The starting design was a 64-residue minibinder that laid two helices against a helical face of its target, DNA protection during starvation protein 2. All the structures and outcomes described here were predicted by computer, and none was measured in an experiment.

Target sequence: MNQTAAALTTDAKTAIADALNQCVAETAVTTMLAQNFHWNVKGMGFGPLHDLFQKIYEDHFVAQDDLAERIRALDVHAEGMLAGMLKRSKINEHDGHANDKEMIRIMMEAQETLASTIAGAGQLAADHGDTLTEDLCIARGTEHEKFAWFLRAHLAG

Starting binder: RIYTLEEEAAEGSRLIRRMLARGPKMTPKDRESIEEIKEFMEARGYTFDEKKGRFIPIEEYEAQ

Predicted starting complex, target first:
Amino acid sequence: MNQTAAALTTDAKTAIADALNQCVAETAVTTMLAQNFHWNVKGMGFGPLHDLFQKIYEDHFVAQDDLAERIRALDVHAEGMLAGMLKRSKINEHDGHANDKEMIRIMMEAQETLASTIAGAGQLAADHGDTLTEDLCIARGTEHEKFAWFLRAHLAG
Amino acid sequence: RIYTLEEEAAEGSRLIRRMLARGPKMTPKDRESIEEIKEFMEARGYTFDEKKGRFIPIEEYEAQ
Repeated sequence: MNQTAAALTTDAKTAIADALNQCVAETAVTTMLAQNFHWNVKGMGFGPLHDLFQKIYEDHFVAQDDLAERIRALDVHAEGMLAGMLKRSKINEHDGHANDKEMIRIMMEAQETLASTIAGAGQLAADHGDTLTEDLCIARGTEHEKFAWFLRAHLAG
Repeated sequence: RIYTLEEEAAEGSRLIRRMLARGPKMTPKDRESIEEIKEFMEARGYTFDEKKGRFIPIEEYEAQ
């Protein structure tokens, strides 16, 4: 299967990159959401949750660059304005006034939304034979499922 | 809904198997994630049995 950007049509590059720009936007919003929760988490789960939220935003900060660089490899502009990211994102900001269980639920839902968004981008890439984008999306999706799993486990106990 | 610890162990096992299934494509990040999942479950009394490809209670593993 051809994996290079040079083999893709301009229409395919545009469509895939638009899907990846959605992923960048949602990853960026979730990065800040995790950092906000890291600052503000309280309760019985403070230590482990404080650490988990930090692991999430550190992972997601790096992931933004990985996704944006793939957009540039497709010769499309990566969208880096905060206002644009918020407008694209299906994941909402939160003011950080929540107890530990609500923070867990909000972040778990954000991870599930991200996993869904990245899976859509991965399927679109697969449909066009863009194996490099597909592989990136599979790797990101696995990370989001892992984080949702960690969050769910903390919610249980 | 709230999952049991056994259900969480089963899901953790599935995630590790998915990463291991990548074979030559497995990345340092995948290996870090596997270790994170293992550490989380070990703190909760489960160890990953490489032969069975799943988490089992530590006392069961030690009895083998």

The binder's E8, E11 and L15 on the first helix, with I37, F40 and M41 on the second, gathered around the target's W149. Polar contacts lay beside this cluster: the binder's R14 and R18 formed salt bridges with the target's E145, while S33 and E36 engaged the target's K146. Further out, the binder's K25 and K29 paired with the target's D135 and D59, respectively. Each round changed the current lead, the best design up to that point, and was compared with it.

## Round 1: S33H

Replacing S33 on the binder's second helix with histidine made the design rank far worse. The small serine had hydrogen bonded to the target's E143 and K146. Histidine kept the bond to E143 and still rested against K146, but no longer hydrogen bonded to it. The binder's I37 also lost touch with K146, and K25 lost its salt bridge. A bulky ring may have been a poor fit between these charged side chains, and the change was dropped.

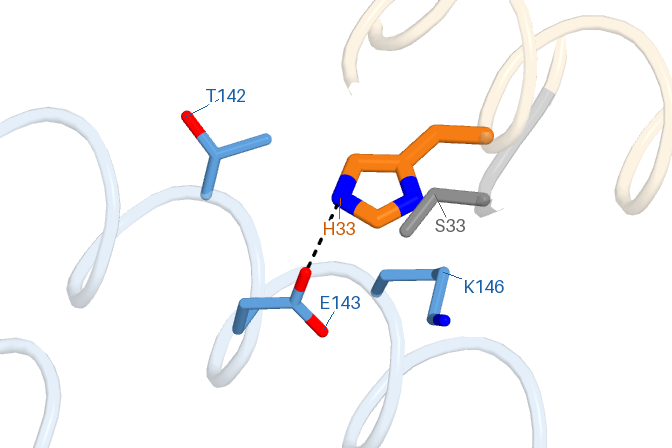
S33H near the target's T142, E143 and K146, with the old side chain in gray, the new one in orange and target residues in blue, as in all the close-ups. Each close-up shows one of several predicted models, with close polar atoms joined by dashes; the discussion ignores those that don't recur across predictions.

## Round 2: L15F

With L15F, on the first helix, predicted affinity fell. Phenylalanine touched the same target residues as leucine had: E145, K146 and W149. The losses came elsewhere, as the binder's M19 left the target's T142, I37 left K146, and K25 lost its pairing with D135. The larger, rigid ring probably nudged its neighbors out of place. The starting design remained the current lead.

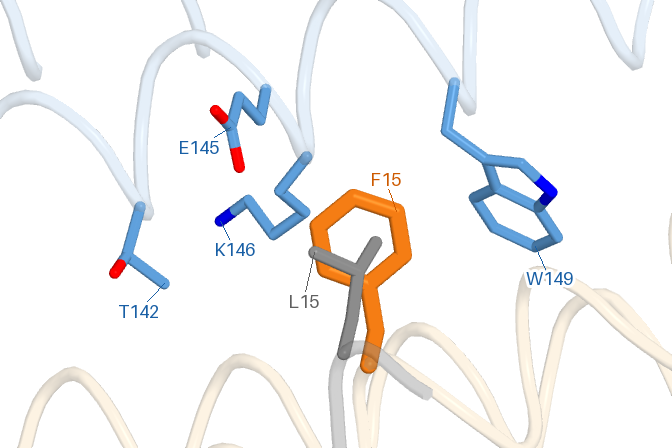
L15F among the target's T142, E145, K146 and W149.

## Round 3: K29I and E36F

K29I and E36F, both on the second helix, gave a design that was predicted to bind far worse. The binder's K29 had formed a salt bridge with the target's D59 and leaned on E143, while E36 had paired with K146 and touched F150. The variant could not be placed reliably on the target, so its contacts are unknown. Hydrophobic side chains cannot form those salt bridges, which is a plausible cause, though the effects of the two changes could not be separated. Neither was kept.

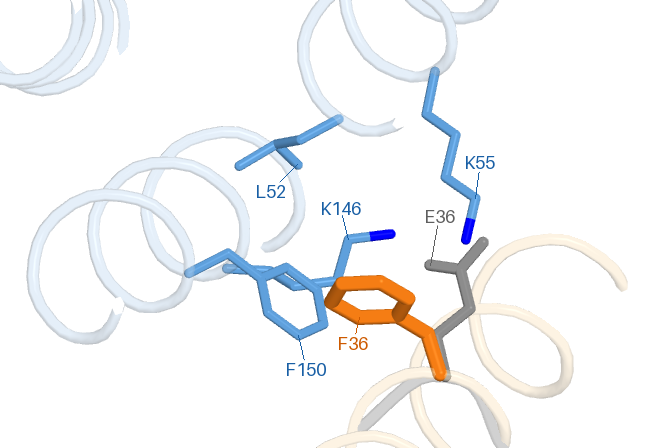
E36F with the target's L52, K55, K146 and F150, the variant overlaid on the earlier design's pose.

## Round 4: S33D

S33D left the ranking about where it was. Aspartate traded serine's hydrogen bonds for a salt bridge with the target's K146, but also put a negative charge near the target's E143. Meanwhile, the binder's K29 switched its salt bridge from D59 to E143, and K25 lost its own. Attraction and repulsion may have roughly canceled. Alongside histidine, this suggested that the position suited a small polar residue able to engage K146. Serine stayed.

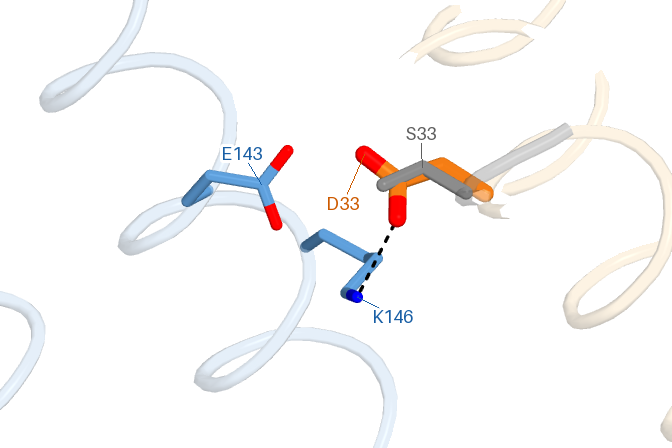
S33D beside the target's E143 and K146.

## Round 5: K25A

Predicted affinity was essentially unchanged by K25A, in the loop between the binder's helices. Lysine had formed a salt bridge with the target's D135, whereas alanine made no lasting contact. That bridge apparently contributed little, as is common for exposed charge pairs on flexible loops, so its loss probably did not explain the earlier setbacks. The current lead kept its lysine.

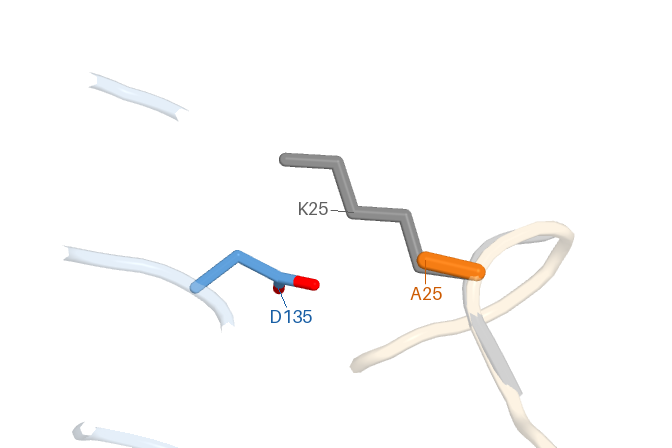
K25A and the target's D135.

## Round 6: M19F

The design carrying M19F, on the first helix, ranked better. Methionine had touched the target's T142, and phenylalanine extended that contact to E143. The binder's R22 took over from K25 as the partner of the target's D135, while K29 no longer leaned on E143. Even polar residues have carbon atoms that a flat ring can cover, and this broader contact may explain the gain. The M19F design became the current lead.

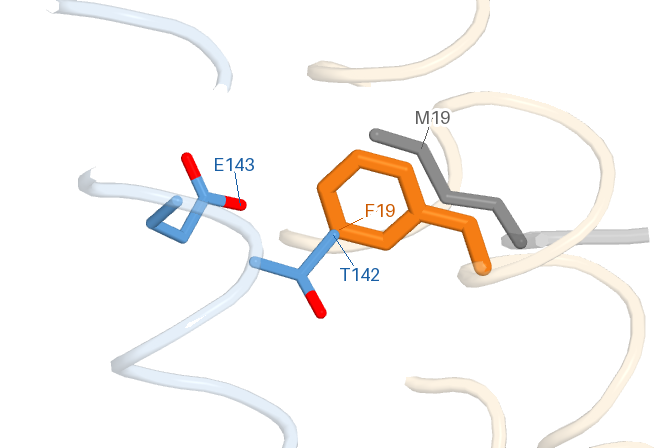
M19F beside the target's T142 and E143.

## Round 7: E8R and L15Y

Combining E8R with L15Y on the first helix sent predicted affinity sharply down. In the current lead, E8 hydrogen bonded to the target's W149 and touched A153, while L15 lay against E145, K146 and W149. No dependable bound arrangement emerged for the variant. Arginine may have been repelled by the target's nearby R152, and tyrosine may have crowded the site where phenylalanine had already fared poorly. Either could have been responsible, and both were discarded.

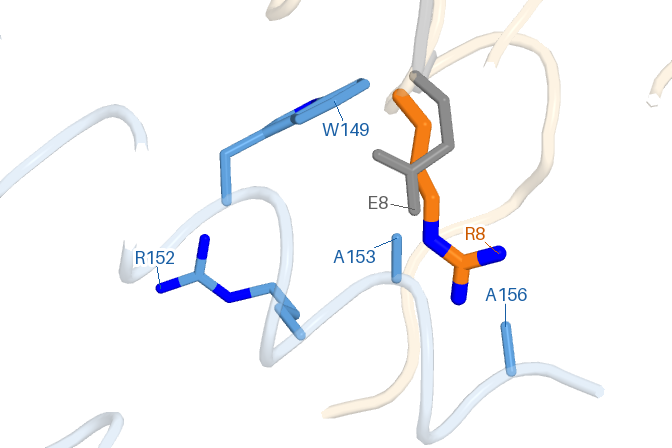
E8R near the target's W149, R152, A153 and A156.

## Round 8: L15R and E36R

The pair L15R and E36R ranked far worse. Again, the binder's placement was too uncertain to give new contacts. Both original side chains had met the target's K146, L15 through close packing and E36 through a salt bridge. Arginines there would bring positive charges toward that lysine, and one would also replace a hydrophobic contact with W149. This offers a likely explanation without singling out either change. The current lead stood.

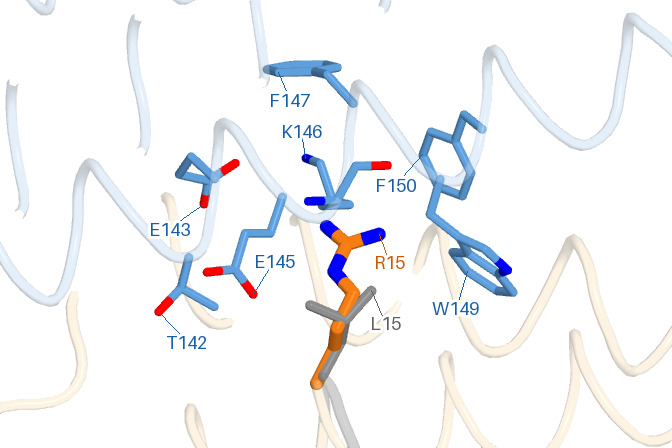
L15R with the target's T142, E143, E145, K146, F147, W149 and F150, the variant overlaid on the earlier design's pose.

## Round 9: I2M

I2M, in the binder's N-terminal loop, was predicted to bind about as well as the current lead. Isoleucine had rested on the target's A156, while methionine found no consistent partner. This contact at the edge of the interface seemed to matter little, and the change was not carried forward.

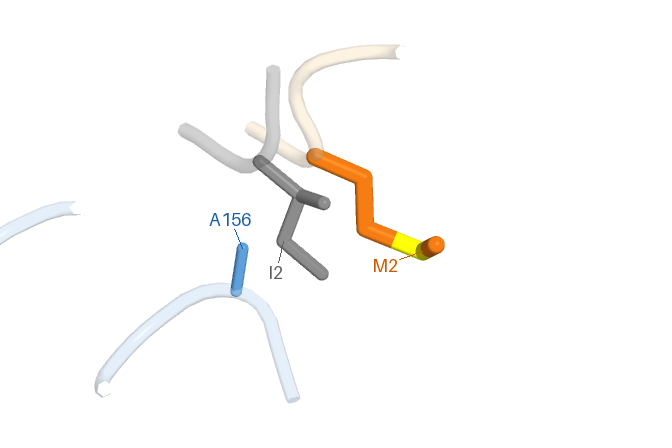
I2M and the target's A156.

## Round 10: Y3A and G12V

When Y3A in the N-terminal loop was joined by G12V on the first helix, the design ranked far worse. Tyrosine had lain against the target's R152, whereas alanine only grazed A156. Valine made fuller contact with the target's W149 than glycine had, but the binder's L15 and I37 both lost touch with that tryptophan. The new contact thus seemed to displace existing ones. That rearrangement, the missing tyrosine ring, or both could have caused the drop, and neither change was retained.

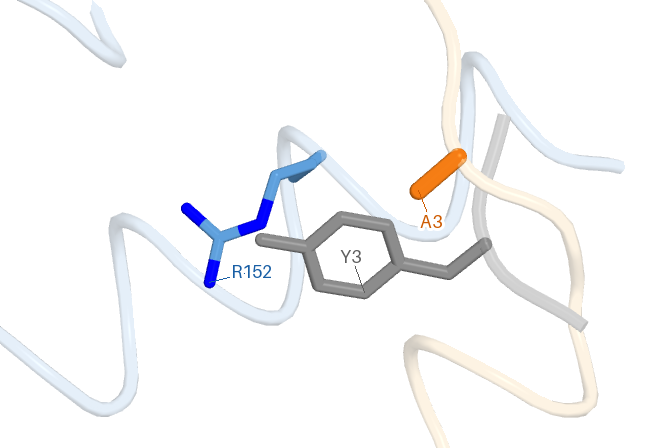
Y3A and the target's R152.

## Round 11: G12I and F19Y

G12I and F19Y together made no appreciable difference to predicted affinity. Like valine, isoleucine at position 12 reached the target's W149 while the binder's L15 and I37 lost contact with it. Tyrosine preserved phenylalanine's contacts with the target's T142 and E143 and added a hydrogen bond to E143, and L15 now touched T142.

Because the same rearrangement around W149 came with a level result here, Y3A became a stronger suspect for the previous round's drop. However, a gain from F19Y could also have masked a cost from G12I. The current lead was unchanged.

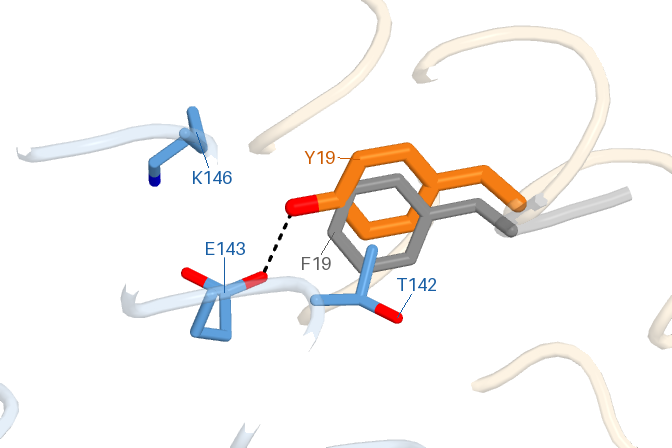
F19Y near the target's T142, E143 and K146.

## Round 12: E8L and E11W

Predicted affinity rose with E8L and E11W, both on the first helix. E8 had hydrogen bonded to the target's W149 and touched A153. Leucine lay against both, with its backbone providing a hydrogen bond to W149. E11 had touched only W149, but tryptophan spread across E145, A148, W149 and R152 and hydrogen bonded to E145. The binder's R1 also gained a backbone hydrogen bond to R152.

Larger nonpolar surfaces probably suited the patch around W149 better than glutamates, which are costly to shield from water. The credit belonged to the pair, since neither was tried alone, and both entered the current lead.

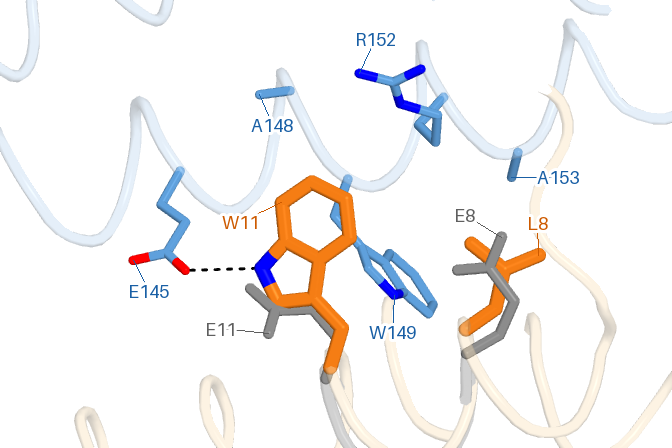
E8L and E11W with the target's E145, A148, W149, R152 and A153.

## Round 13: R1A and L15F

R1A, at the binder's N-terminus, combined with L15F to give a design predicted to bind far worse. Residue 1 lost its backbone hydrogen bond to the target's R152 and instead touched A156 and G157. Phenylalanine again kept leucine's partners while nearby contacts shifted: the binder's W11 left A148 and F19 left E143, although I37 gained F150. L15F had already been unfavorable alone, so it likely contributed, while the share due to R1A remained unclear. Both were set aside.

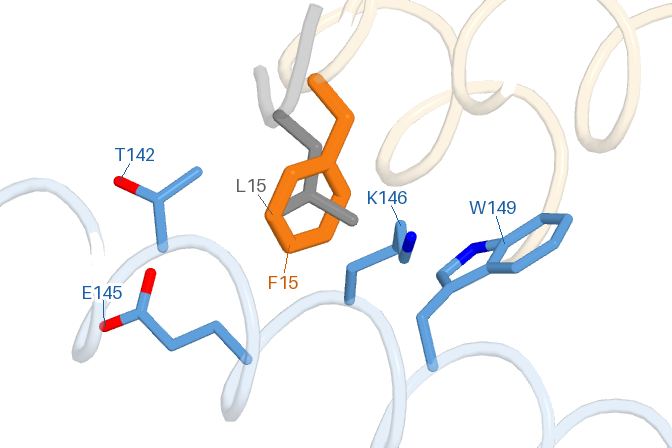
L15F among the target's T142, E145, K146 and W149.

## Round 14: L15I

On its own, L15I ranked better. Isoleucine touched the target's E145, K146 and W149 just as leucine had, and the only other difference was a lost hydrogen bond between the binder's R18 and the target's T142. The contacts therefore did not explain the gain. Isoleucine is the same size as leucine but branches closer to the backbone, which may have given a snugger fit. This design became the current lead.

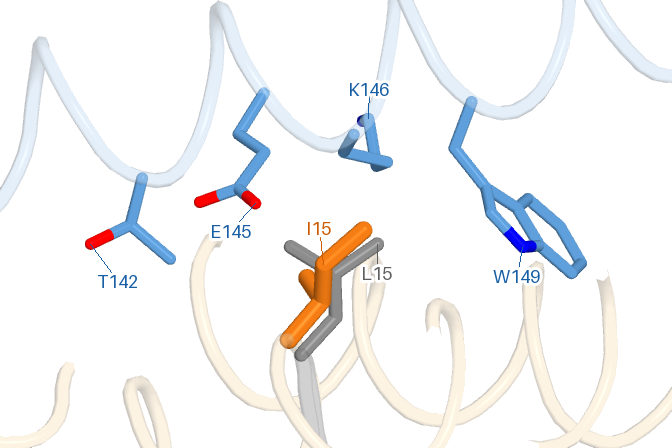
L15I among the target's T142, E145, K146 and W149.

## Round 15: I15V and E36L

Making I15V and E36L together lowered predicted affinity. The shorter valine still met the target's E145 and K146 but no longer reached W149. Leucine at position 36 gave up glutamate's salt bridge with K146 and only brushed F150. The binder's W11 also lost its hold on E145, and R1 its hydrogen bond to R152. New contacts from L8, R18 and F19 apparently did not compensate. Either change could have been costly, and the current lead kept I15 and E36.

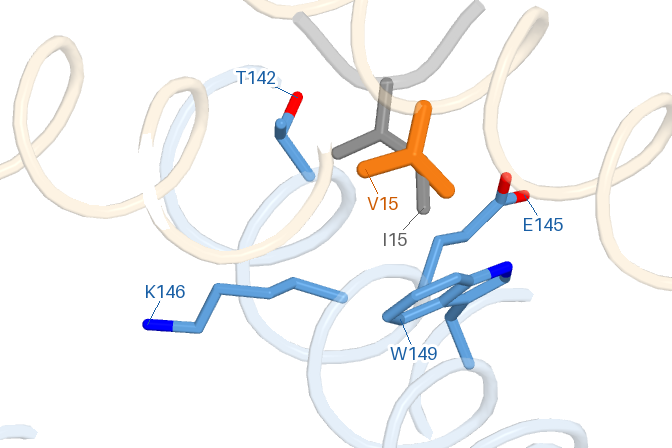
I15V among the target's T142, E145, K146 and W149.

## Round 16: R18I and R22L

R18I and R22L, on the first helix, ranked far worse. R18 had formed a salt bridge with the target's E145 and touched T142, and isoleucine preserved only the T142 contact. R22 had paired with D135 and rested on A139, whereas leucine merely skimmed I138. The binder's R14 picked up a salt bridge to E145, but W11 lost contact with that residue. This acidic stretch of the target seemed to favor long, positive side chains, though the importance of each arginine was not isolated. Both arginines stayed.

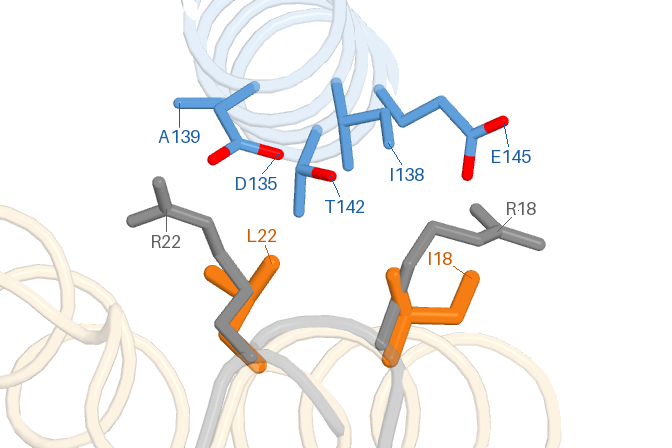
R18I and R22L with the target's D135, I138, A139, T142 and E145.

## What the target wants from a binder

The best design overall was the one from round 14, carrying E8L, E11W, L15I and M19F. It ranked far better than the starting design, and its interface was predicted with confidence.

Final binder: RIYTLEELAAWGSRIIRRFLARGPKMTPKDRESIEEIKEFMEARGYTFDEKKGRFIPIEEYEAQ

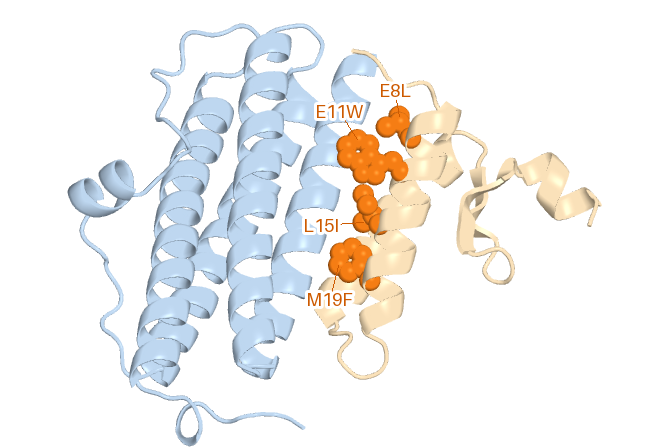
The final complex, with the target in pale blue, the binder in pale orange and the side chains that differ from the start as orange spheres.

The predictions favored hydrophobic cover around the target's W149. The binder's L8 and W11, which improved the design as a pair, supplied it along with I15, and I37, F40 and M41 contacted it from the second helix. Position 15 did best with a medium-sized aliphatic side chain, isoleucine ahead of leucine, while position 19 favored an aromatic ring over the target's T142 and E143.

Around that core, the predictions favored complementary charges: the binder's R18 and R22 facing the target's E145 and D135, K29 facing D59, and E36 facing K146. The evidence for these came from paired changes, as did the hint that Y3 was worth keeping against the target's R152. Position 33 suited a small polar residue, whereas the changes at positions 2 and 25 mattered little.

The predictions argued against phenylalanine at 15 and histidine at 33. Less directly, they discouraged tyrosine, arginine or valine at 15, and swapping the salt bridges along the helices for hydrophobic side chains.